Interviewer: What is the target?

Designer: It is the 3' DNA-binding domain-containing protein annotated as primosomal protein N', from unclassified Betaproteobacteria, possibly just one domain of it.

Interviewer: Here is its sequence: MFTLEIGQELEFIEPTHTEDGVLIPKGTRVRVGFIMPELLESNVTLVVLSGKLPETLTVPRHIVTVHCRPIQKAG

The starting antibody Fv, numbered sequentially along each chain, is: VH: EVQLLESGGGLVQPGGSLRLSCAASGFTFSIYLMSWVRQAPGKGLEWVSAISGRRGNTYYADSVKGRFTISRDNSKNTLYLQMNSLRAEDTAVYYCAKDQGFFDYWGQGTLVTVSS VL: DIQMTQSPSSLSASVGDRVTITCRASQSIGLYLNWYQQKPGKAPKLLIYAADLLESGVPSRFSGSGSGTDFTLTISSLQPEDFATYYCQQGYGSFPYTFGQGTKVEIK

Where is the site?

Designer: It spans target strand residues such as F34, T45 and T58, and loop residues including I6, E19, D20 and L39 to S42. All structures here are computed, and every binding outcome is a prediction drawn from them, not a measurement.

Interviewer: Should the first candidate, VH Q100Y with F102Q, bind worse than the start?

Designer: Yes, it is predicted worse. It moves an aromatic ring within CDR-H3, but neither design settles into a reliable pose, so contacts cannot say why. The start remains our template, the best design so far.

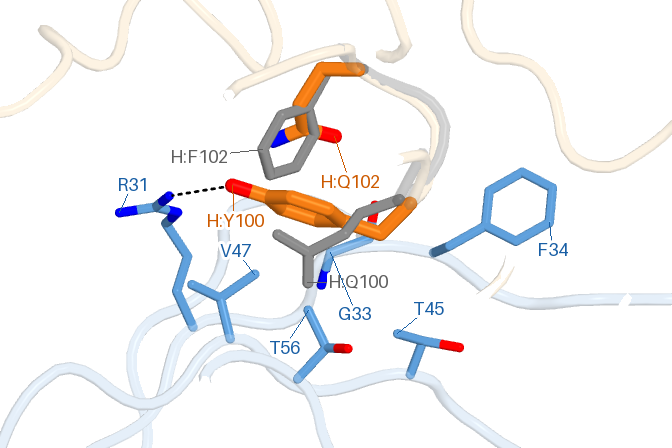
VH Q100Y and F102Q near target F34 and T45, with the old binder overlaid on the new pose, old side chains gray, new ones orange and target residues blue. The close-ups each come from a single predicted structure, whose polar contacts are dashed; the discussion ignores those that don't recur across predictions.

Interviewer: Is VL G93D predicted to be the better binder?

Designer: No, predicted worse. A flexible CDR-L3 glycine becomes an acid, with no dependable pose to explain the result.

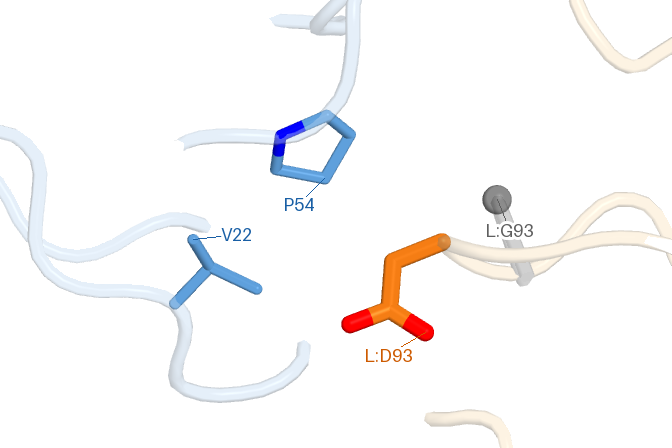
VL G93D near target V22 and P54, with the old binder overlaid on the new pose.

Interviewer: How would VH R55G with VL L31D change engagement?

Designer: They weaken predicted engagement. CDR-H2 loses a positive charge and CDR-L1 gains a negative one, but the binder's placement stays uncertain.

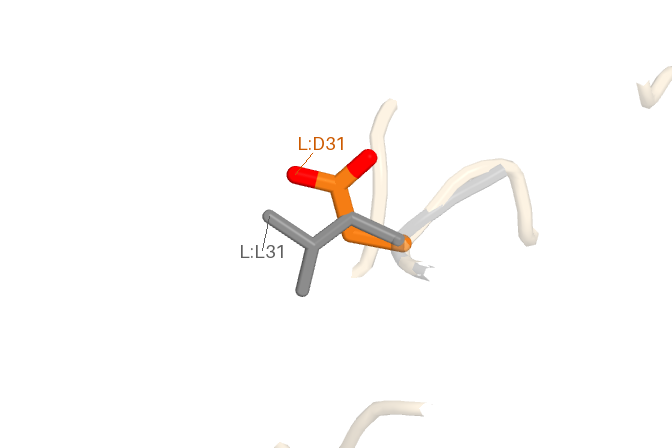
VL L31D, with the old binder overlaid on the new pose and no target residue close enough to draw.

Interviewer: Should VH Y32K bind worse?

Designer: Yes, it is expected to. A CDR-H1 ring gives way to a flexible, charged chain, again without trustworthy contacts. The template stands.

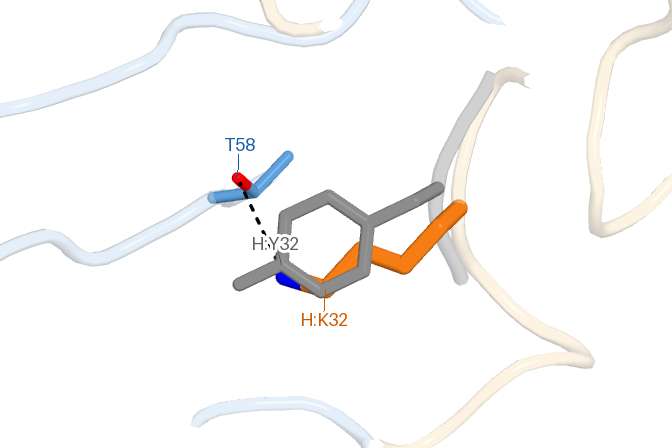
VH Y32K near target T58, with the old binder overlaid on the new pose.

Interviewer: Is VH F102Y the better binder?

Designer: Yes, predicted far better, and it becomes the template. A credible pose emerges, with this CDR-H3 ring against target F34 and a hydrogen bond to target T45. The added hydroxyl may help settle the binder in this background.

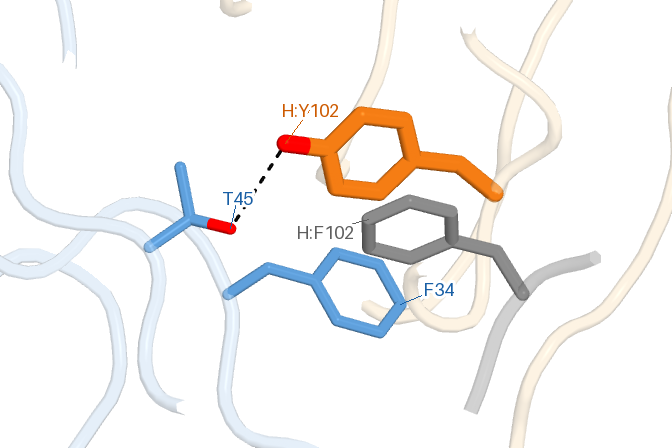
VH F102Y beside target F34 and T45.

Interviewer: What would VL L53I with P96L do to engagement?

Designer: They greatly strengthen it in the model, and both carry forward. In CDR-L2, leucine rested on target G33, while isoleucine also reaches V47. VL A50 gains contact with target I6, and position 96 in CDR-L3 makes no lasting contact either way. A snugger hydrophobic fit is plausible, but neither substitution can take sole credit.

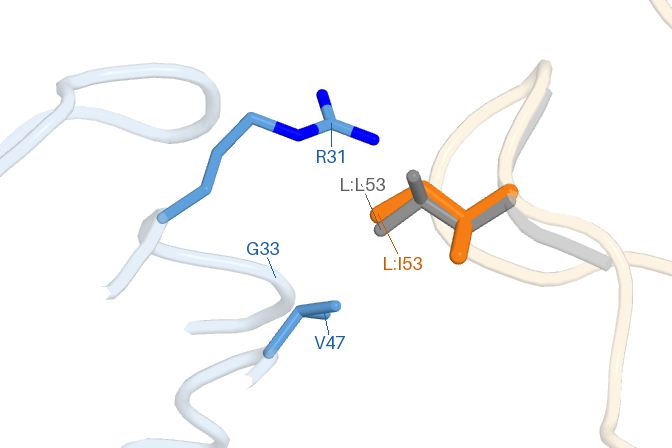
VL L53I beside target R31, G33 and V47.

Interviewer: Should VH G101L with VL L31G bind worse than that template?

Designer: Yes, predicted far worse. VH G101 in CDR-H3 only grazed target F34 and M36, and VL L31 lay against target I6. Now the pose is unreliable. Crowding at the first position or lost hydrophobic cover at the second could be responsible.

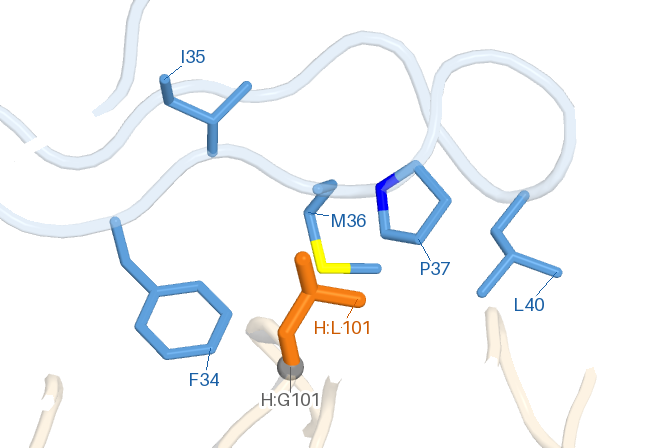
VH G101L, overlaid on the earlier pose, near target F34, M36 and P37.

Interviewer: Is VH R54Y with R55K an improvement?

Designer: No, predicted far worse. In CDR-H2, R54 formed salt bridges with target E19 and E41 and a hydrogen bond to N43, whereas R55 had no stable partner. The candidate has no convincing pose. I suspect the loss of R54's charge beside those acids, though both positions change together.

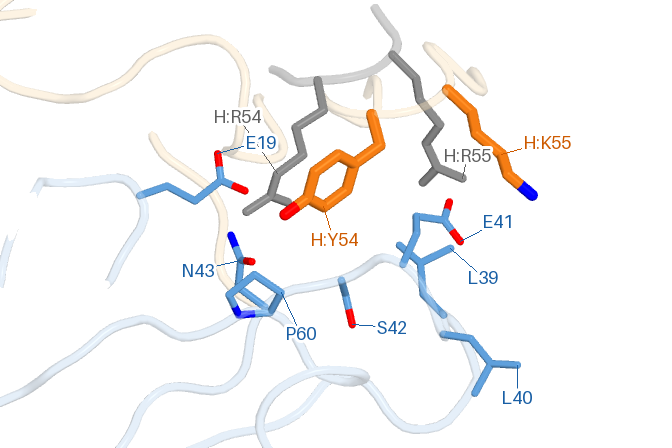
VH R54Y and R55K near target E19, E41 and N43.

Interviewer: How would VL Y49V with I53F affect engagement?

Designer: They sharply weaken modelled engagement. Framework Y49 covered target G33, F34 and T45, while valine keeps only F34. Phenylalanine at 53 retains V47 but trades G33 for E55 and T56.

Elsewhere, VH Y32 loses its hydrogen bond to target T58, and VH G53 and R54 lose their bonds to E41. VH N57 picks up E41 and VL Y32 reaches I35 and P37, apparently without compensating. Reshaping this patch seems to shift the whole interface.

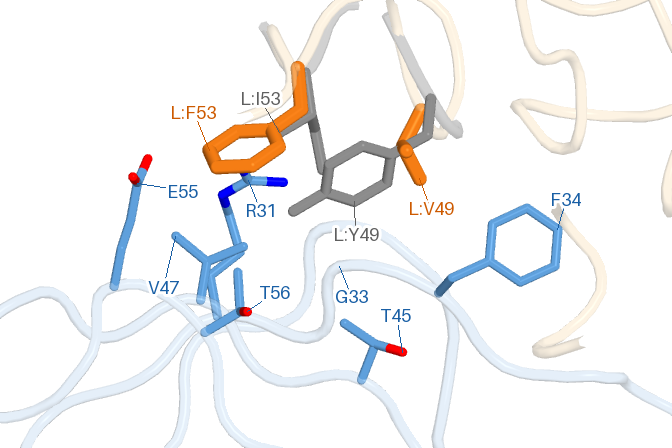
VL Y49V and I53F near target G33, F34, T45 and V47.

Interviewer: Should VL S56G bind worse?

Designer: No, it is predicted about the same, so the template stays. The CDR-L2 serine hydrogen-bonded to target E55, which glycine merely brushes. That bond seems to add little, perhaps because water can replace it.

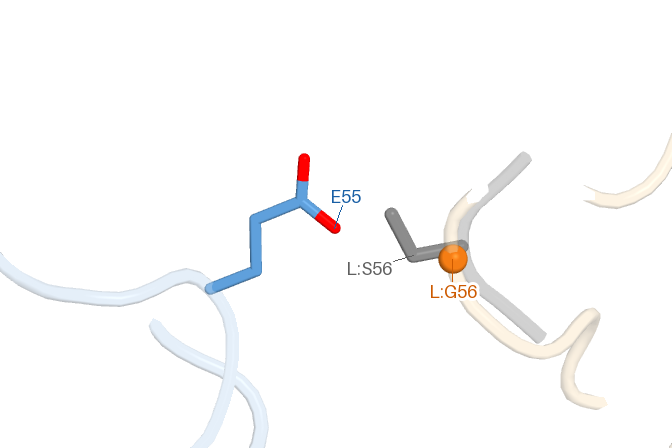
VL S56G beside target E55.

Interviewer: Is VH L33A with Y102F the better binder?

Designer: Yes, predicted better, and it is the new template. In CDR-H1, leucine met target M36 and L40, while alanine keeps just L40. Phenylalanine at 102 still sits against target F34 and T45 but gives up the hydrogen bond, and VL Y32 gains target I35. The smaller residue at 33 may let the surfaces settle together, although it is not tried alone.

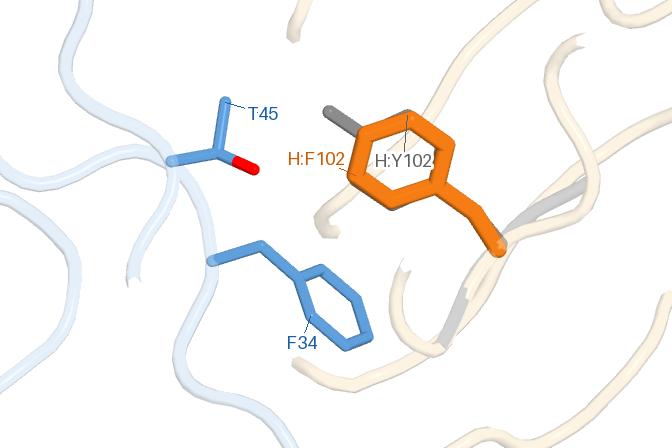
VH Y102F beside target F34 and T45.

Interviewer: How would VH T28I with F102Y change engagement?

Designer: They leave predicted engagement about unchanged, and we keep the template. T28 in CDR-H1 hydrogen-bonded to target D20, whereas isoleucine only skims E19 and D20. Tyrosine restores the bond to target T45. The effects may cancel, or both may be small.

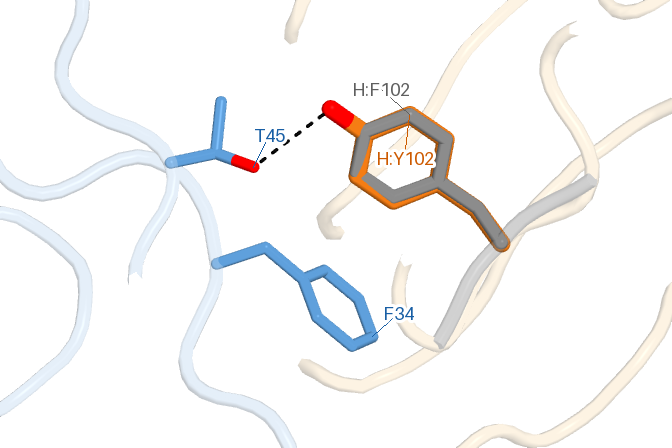
VH F102Y beside target F34 and T45.

Interviewer: Should VH T28I with I31T bind worse?

Designer: Yes, predicted worse. Isoleucine at 28 leans on target D20 without the hydrogen bond, and VH Y32 stops packing against D20. Threonine at 31, also in CDR-H1, keeps isoleucine's contact with target E19 and its backbone bond to N43. The looser hold on D20 might contribute, but this pair cannot establish that.

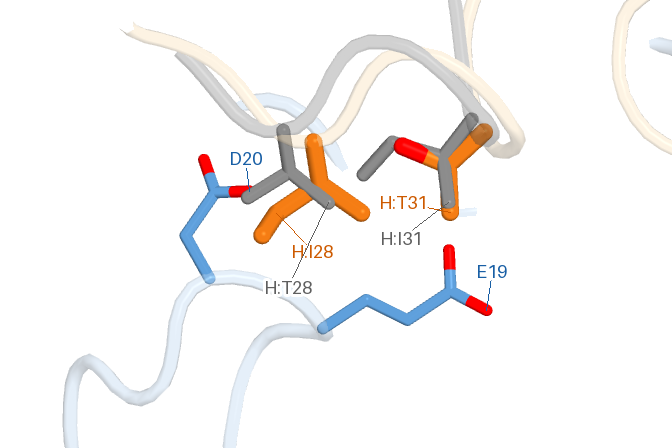
VH T28I and I31T beside target E19 and D20.

Interviewer: Is VH G53D with VL Y32L predicted to be better?

Designer: No, predicted far worse. The backbone of VH G53 in CDR-H2 bonded to target E41, and VL Y32 in CDR-L1 spread over target I6, F34 and I35. No reliable pose survives. Aspartate could repel E41, and leucine lacks the ring's broad face, so either might be at fault.

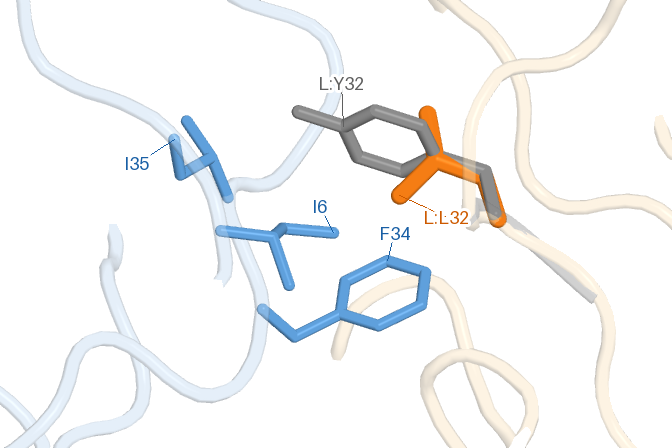
VL Y32L, overlaid on the earlier pose, near target I6, F34 and I35.

Interviewer: How would VH I31T alone change engagement?

Designer: It weakens predicted engagement. Position 31 keeps its contacts with target E19 and N43, and VH T28 even gains a backbone bond to D20, so contacts do not explain the decline. It does suggest that I31T could account for the earlier loss when paired with T28I.

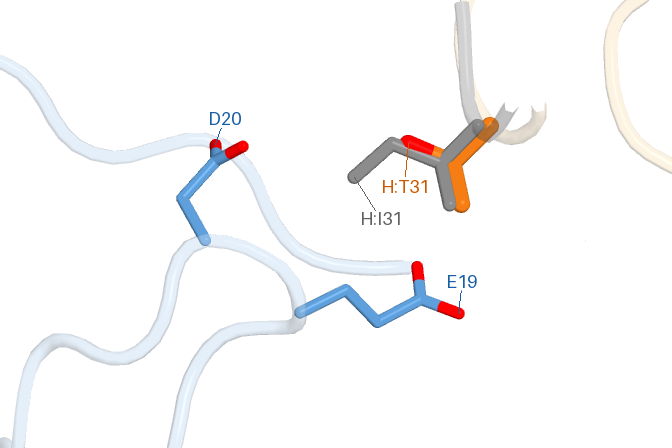
VH I31T near target E19 and D20.

Interviewer: Which design comes out best overall?

Designer: The one carrying VH L33A with VL L53I and P96L, with VH 102 back at phenylalanine. It has a confidently modelled interface and is predicted to bind far better than the start.

Its sequence is: VH: EVQLLESGGGLVQPGGSLRLSCAASGFTFSIYAMSWVRQAPGKGLEWVSAISGRRGNTYYADSVKGRFTISRDNSKNTLYLQMNSLRAEDTAVYYCAKDQGFFDYWGQGTLVTVSS VL: DIQMTQSPSSLSASVGDRVTITCRASQSIGLYLNWYQQKPGKAPKLLIYAADILESGVPSRFSGSGSGTDFTLTISSLQPEDFATYYCQQGYGSFLYTFGQGTKVEIK

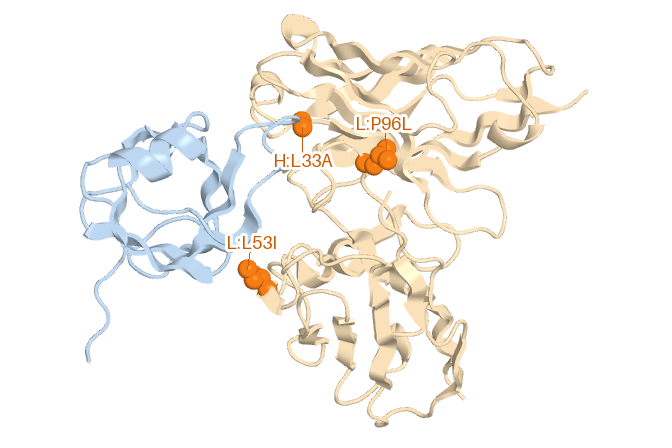
The whole final complex, with the target pale blue, the binder pale orange and side chains that differ from the start as orange spheres.

Interviewer: So what does this target want from a binder?

Designer: The predictions favor aromatic cover around target F34, from VL Y32, VL Y49 and either phenylalanine or tyrosine at VH 102. Beside it, VL L31 and A50 meet target I6, and VL I53 fits G33 and V47. Target L39 and L40 take nonpolar contact from VH Y59 and VL F95 and Y97, with small VH A33 against L40.

The acidic side appears to want positive charge and hydrogen-bond donors: VH R54 for target E19 and E41, the VH G53 backbone for E41, and VH T28 and Y32 for D20. VH Y32 and Q100 also hold target T58. Isoleucine is favored over threonine at VH 31, while the bond from VL S56 looks dispensable.

The predictions argue against shrinking the aromatics around target F34, enlarging VH G101 or VL I53, removing the charge of VH R54, or placing an acid beside target E41. Those warnings come from paired substitutions, so each remains an inference.